# Reading a nanobody interface, mutation by mutation

The target is an RNA polymerase sigma-70 region 2 domain-containing protein from Planococcaceae.

Target sequence: MTTDERLIIRLSNQEQQSLVDLYDRYSQLLWKISYRAVADDAICEQILRQVFQDVWARPHDFNIGKKLSILLVECCQSKIRLLTMQKSS

Starting nanobody, numbered sequentially along the chain: EVQLVESGGGLVQPGRSLTLSCAASGFTISSSAMGWYRQAPGKQRELVAAIGQVETIYADSVKGRFTISRDNAKNSIYLQMNSLRPEDTALYYCAATLVYDTPEIYWGQGTQVTVSS

Every structure and every effect on binding described here is a computed prediction, not a measurement.

## Round 1: I57->S and I105->H

The starting nanobody is the first baseline. Its I57, in CDR2, rests against target L82 and Q86, while I105, in CDR3, meets target S88. With both replaced, the design ranks worse. The variant cannot be placed reliably, so its contacts are unknown. Lost hydrophobic surface is a plausible cause, though either mutation could be responsible.

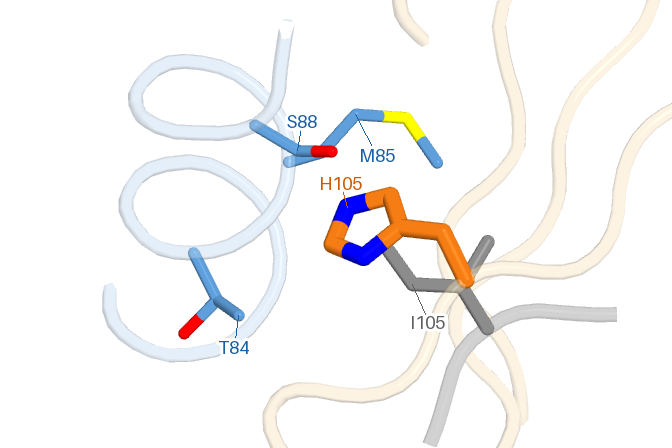
I105->H near target T84, M85 and S88, with the old side chain gray, the new one orange and target residues blue. Dashes in these pictures mark polar contacts in a single prediction; only those that persist from model to model count as bonds in the text.

## Round 2: S31->F and I57->A

In CDR1, S31 only grazes target R81, whereas binder I57 lies against target L82 and Q86. The pair comes out behind in the prediction, with no dependable binding geometry. Alanine may be too short to cover target L82, but the bulky phenylalanine could also carry a cost.

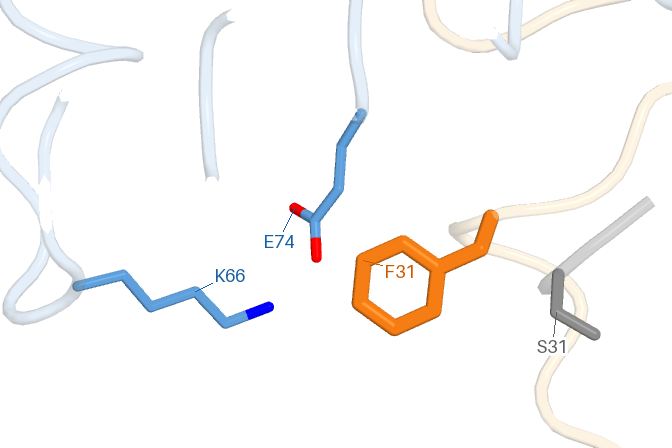
S31->F, shown with target K66 and E74.

## Round 3: E55->Y and Y100->P

E55 in CDR2 forms a salt bridge with target K79 and touches L82, although it sits near the like charge of target D54. Y100 in CDR3 leans on target Q77 and I80. These mutations are predicted to be very harmful, and the arrangement of the complex becomes uncertain. One removes a charge, while the other removes a ring and constrains the loop backbone. Either might explain the drop.

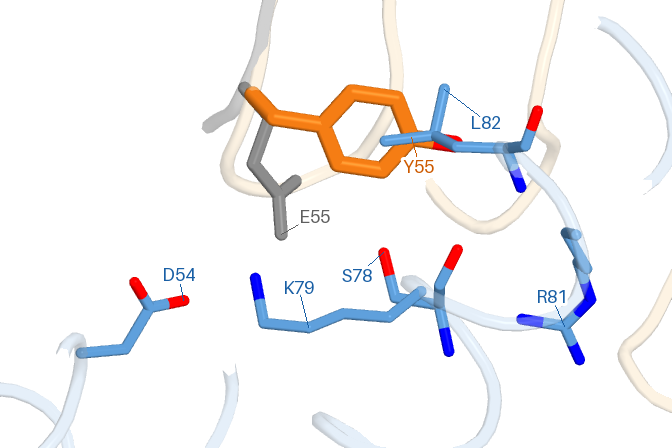
E55->Y overlaid on the baseline pose, with target D54, S78, K79, R81 and L82.

## Round 4: A33->V

A33 in CDR1 faces the target helix at R81, L82 and M85. Valine ranks about the same and is not carried forward. It keeps those partners and adds target S78. Elsewhere, binder V99 reaches target Q77, but binder T97 loses target T84 and binder Y100 loses target Q77 and I80. The extra bulk seems to redistribute contact without a net gain.

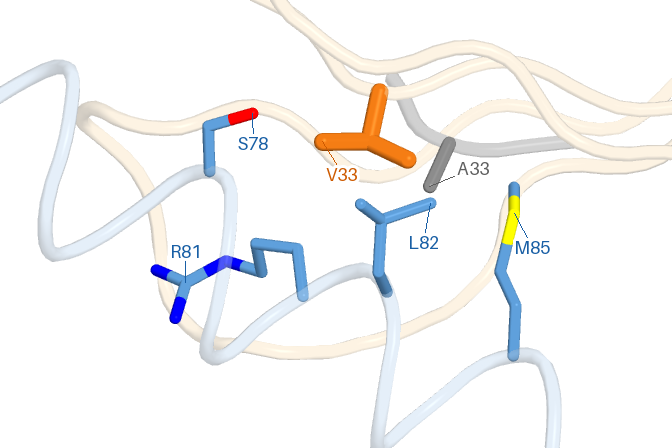
A33->V among target S78, R81, L82 and M85.

## Round 5: T97->L

T97 in CDR3 sits against target T84. Leucine, longer and wholly nonpolar, is computed to be strongly unfavorable. No trustworthy pose emerges, but one reasonable inference is that the space beside the target helix is too shallow for it.

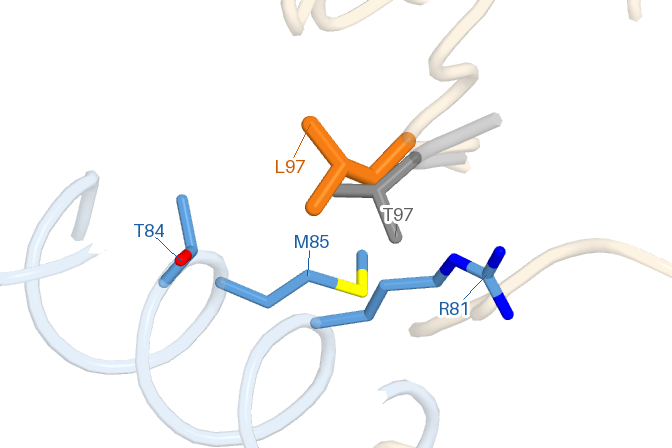
T97->L beside target R81, T84 and M85.

## Round 6: A95->Y

At the base of CDR3, A95 makes only glancing contact with target M85. Tyrosine ranks far worse, leaving the nanobody without a well-defined placement. A light contact need not mean spare room, and the ring probably crowds the space that target M85 occupies.

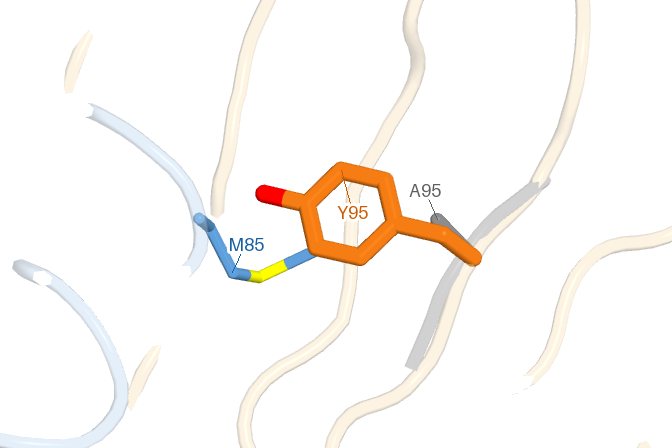
A95->Y overlaid on the baseline pose, with target M85.

## Round 7: T97->V and I105->K

Both mutations lie in CDR3, where T97 touches target T84 and I105 touches target S88. The variant comes out far ahead in the prediction and becomes the baseline.

V97 nestles against target R81, T84 and M85. K105 lies along target M85 and hydrogen-bonds to the backbone of T84 and K87. Binder Y37 gives up its packing against target M85 and gains a bond to the K87 backbone, while binder A95 now meets M85.

Valine keeps threonine's shape but replaces its hydroxyl with a methyl, which probably suits this patch. Lysine offers both a nonpolar stem and an amino group suited to backbone carbonyls. This round alone cannot divide the credit.

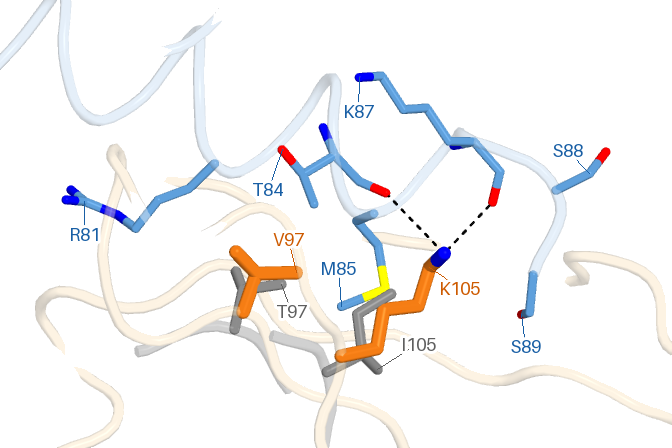
I105->K and T97->V with target R81, T84, M85, K87, S88 and S89.

## Round 8: V97->H and D101->Y

Binder V97 contacts target R81, T84 and M85, and D101, further along CDR3, just brushes target A37. The combination is predicted to be harmful and is set aside.

H97 retains target R81 and T84 but loses M85, while Y101 reaches target R36 and A37. Among other shifts, binder A95 loses target M85 as binder Y37 and A50 pick it up, and Y37 loses its bond to target K87. The larger, more polar histidine may unsettle this area, although its effect is not isolated.

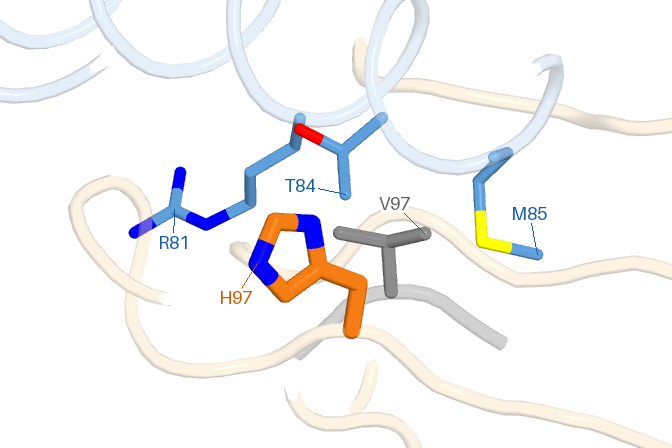
V97->H facing target R81, T84 and M85.

## Round 9: Q53->Y and E104->Q

Q53 in CDR2 touches target S78 and shares a backbone hydrogen bond with it. E104 in CDR3 hardly reaches target T84. The pair is predicted to be harmless but no help, so the baseline stands.

Y53 keeps the backbone bond and rests on target C75, while Q104 stays peripheral. Binder E55 and L98 gain hydrogen bonds to target S78 and R81 respectively, and binder Y37 trades its bond to target K87 for contact with M85. These shifts may roughly cancel.

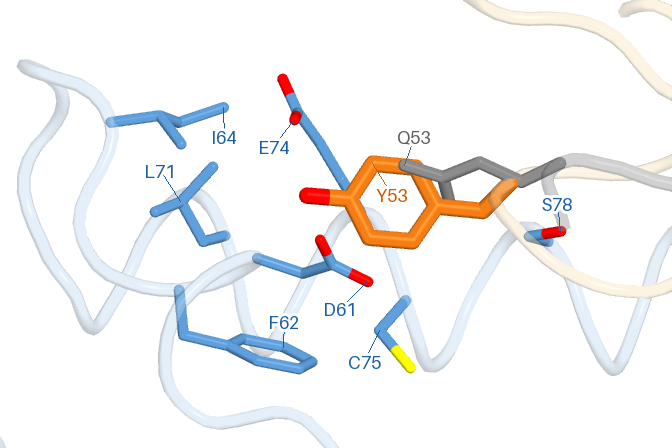
Q53->Y with target D61, F62, I64, L71, E74, C75 and S78.

## Round 10: Y100->L

In the current baseline, binder Y100 spans target I33, Q77 and I80. Leucine ranks worse. It holds target Q77 and I80 and adds R81, but no longer reaches I33. The longer, flat tyrosine appears better suited to bridging these two helical segments of the target.

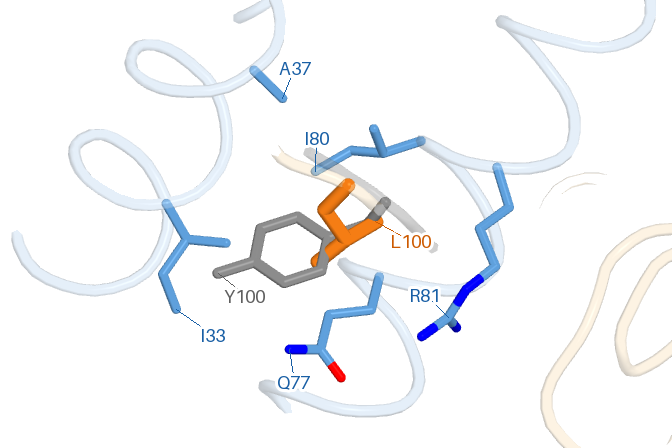
Y100->L among target I33, A37, Q77, I80 and R81.

## Round 11: G35->R and E104->Q

G35 in CDR1 has marginal contact with target M85, as binder E104 does with target T84. Together the mutations are computed to be highly unfavorable, and no reliable complex forms in the model. Since E104->Q is tolerated in round 9, suspicion falls on arginine, which would put a long, charged side chain beside target M85.

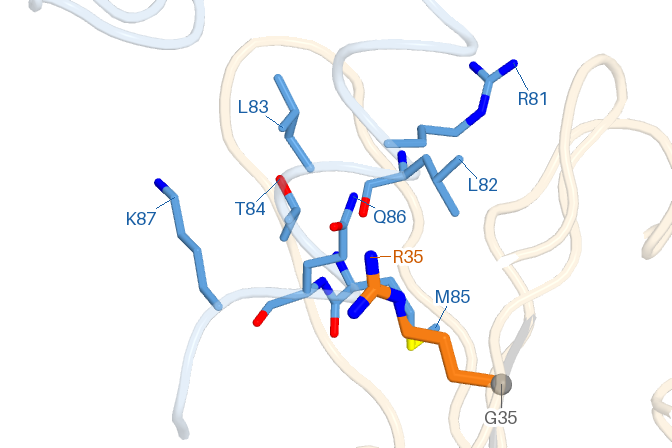
G35->R overlaid on the baseline pose, with target residues R81 through K87.

## Round 12: I29->V and V97->T

I29 in CDR1 has no consistent contact with the target, while binder V97 sits against target R81, T84 and M85. This variant comes out far behind in the prediction, with a pose too uncertain to read. Returning a hydroxyl to position 97 may spoil a nonpolar fit, and shortening I29 could separately alter how CDR1 is supported.

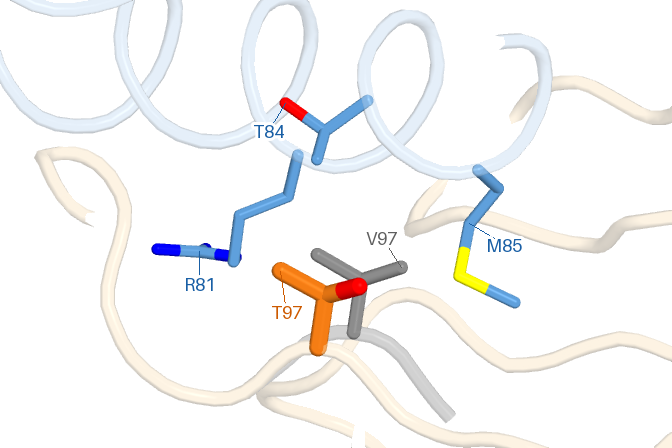
V97->T beside target R81, T84 and M85.

## Round 13: V97->L

This mutation keeps binder position 97 hydrophobic but lengthens the side chain facing target R81, T84 and M85. It ranks far worse, and the nanobody has no convincing placement. Read alongside round 5, this suggests that hydrophobicity is not enough and that valine's compact shape matters too.

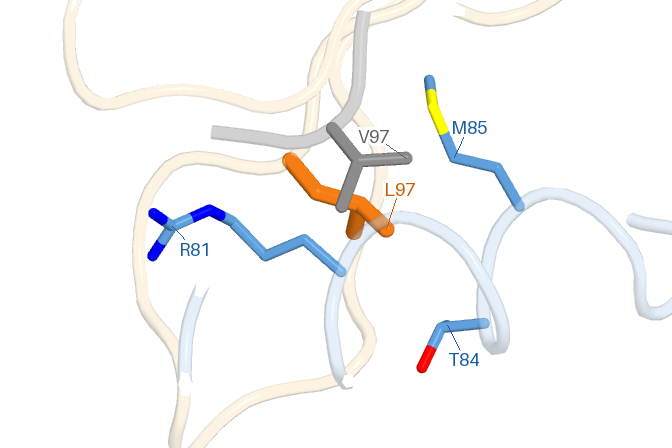
V97->L with target R81, T84 and M85.

## Round 14: S31->T

In the baseline, binder S31 shares a backbone hydrogen bond with target R81. Threonine comes out level in the prediction, and serine stays. The bond persists, so the added methyl apparently neither obstructs it nor contributes much.

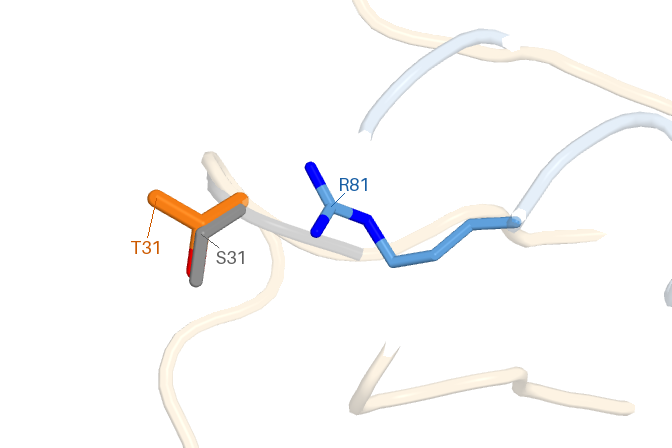
S31->T next to target R81.

## Round 15: Q53->L and V54->W

In CDR2, Q53 touches target S78 and shares a backbone hydrogen bond with it, while V54 only skims target D54 and R58. The double mutation is predicted to be helpful and becomes the baseline.

L53 preserves the backbone bond. W54 spreads over target R58, D61, F62 and C75 and hydrogen-bonds to D61. Elsewhere, binder L47 gains contact with target M85, and binder D101 forms a salt bridge with target R36. Tryptophan's broad ring and NH donor offer a likely explanation, though leucine may share the credit.

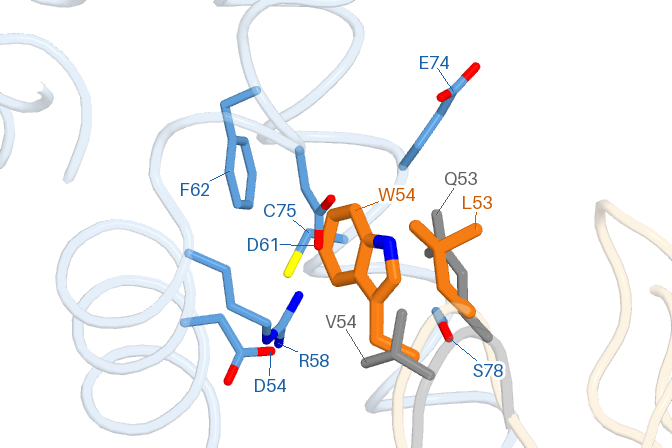
V54->W and Q53->L with target D54, R58, D61, F62, E74, C75 and S78.

## Round 16: G35->W

Binder G35, which lies just within reach of target M85, receives the largest side chain. The result is computed to be strongly unfavorable, with no settled pose. Tryptophan and the arginine of round 11 differ in chemistry but share bulk, which points to a lack of room here.

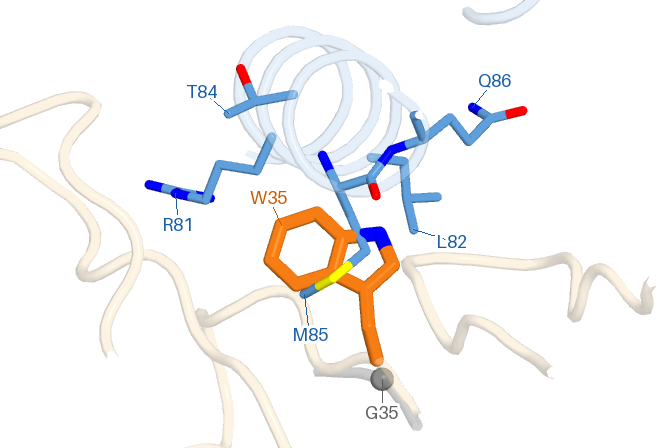
G35->W overlaid on the baseline pose, with target R81, L82, T84, M85 and Q86.

## Round 17: V99->Y

V99 in CDR3 makes only faint contact with target R81. Tyrosine ranks better and joins the baseline. Its contact with R81 is just as faint, so the contacts do not explain the gain.

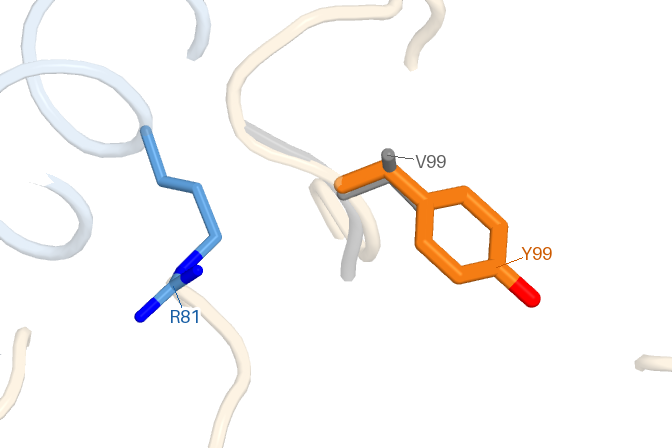
V99->Y near target R81.

## Round 18: V97->T

Binder V97, still against target R81, T84 and M85, now changes to threonine on its own. The variant comes out behind in the prediction, so valine stays.

T97 hydrogen-bonds to the backbone of target R81 and still touches T84 and M85. However, binder L47 loses target M85, and binder I57 loses target L82. Because valine and threonine are so close in shape, the comparison suggests that nonpolar contact is worth more here than an added hydrogen bond.

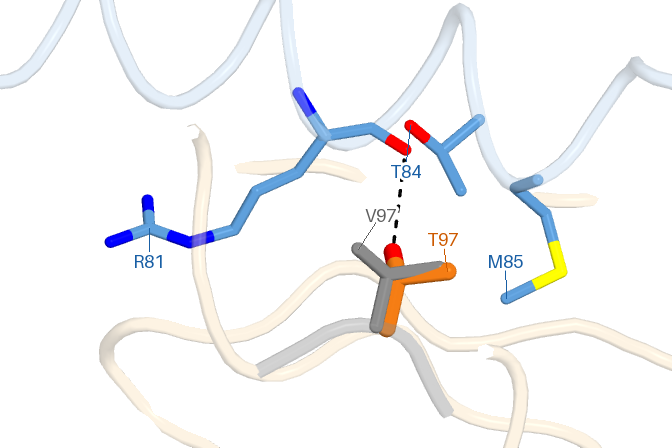
V97->T facing target R81, T84 and M85.

## Round 19: W54->Y and V97->T

In this baseline, binder W54 rests on target R58 and D61, and binder V97 on target R81, T84 and M85. The pair is computed to be unfavorable and is not kept.

Y54 covers target R58, D61, F62 and C75. T97 keeps valine's partners and again bonds to the target R81 backbone. Binder K105 gains a bond to the target T84 backbone, while binder L47 loses target M85. V97->T already ranks worse alone, so it may account for the result without tyrosine being at fault.

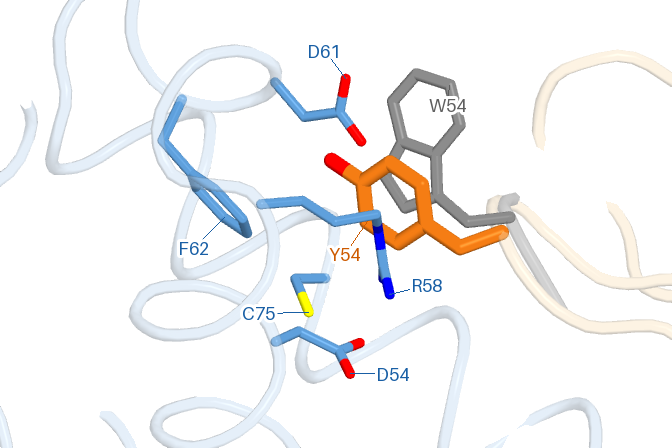
W54->Y with target D54, R58, D61, F62 and C75.

## What this target wants from a binder

The best design overall is the baseline from round 17. It carries Q53->L, V54->W, T97->V, V99->Y and I105->K, ranks far better than the start, and has a confidently predicted interface.

Final sequence: EVQLVESGGGLVQPGRSLTLSCAASGFTISSSAMGWYRQAPGKQRELVAAIGLWETIYADSVKGRFTISRDNAKNSIYLQMNSLRPEDTALYYCAAVLYYDTPEKYWGQGTQVTVSS

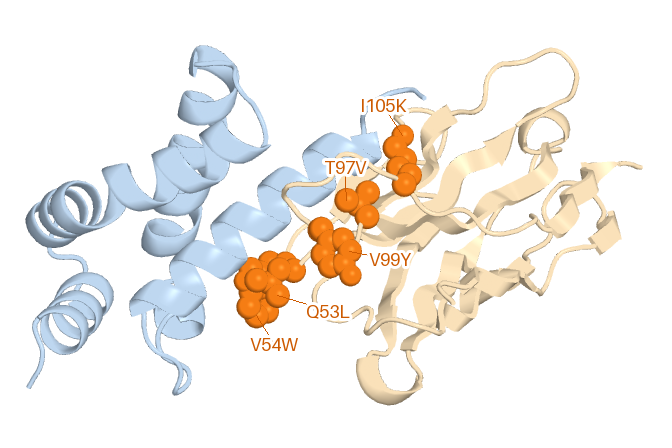
The whole final complex, with the target pale blue, the binder pale orange and side chains that differ from the start as orange spheres.

The predictions favor a close fit around the target helix from Q77 to Q86, especially at R81, T84 and M85. The clearest preference is for compact, nonpolar valine at binder position 97, where threonine ranks worse and leucine far worse. Binder G35 and A95 are best left small, probably to make room for target M85, while position 33 accepts alanine or valine.

At the end of that helix, the favored design uses Y37 and K105 to hydrogen-bond to the target backbone, with binder L47 and I57 supplying hydrophobic contact nearby and E55 pairing with target K79. None of these is tested alone, so their individual value is less certain.

Around this core, the predictions favor aromatic side chains on the binder: Y100 reaching target I33, W54 (introduced together with L53) against target R58 and D61, and Y99 for reasons the contacts leave open. They argue against shortening Y100 to leucine, putting polar or longer side chains at position 97, and adding bulk at positions 35 and 95.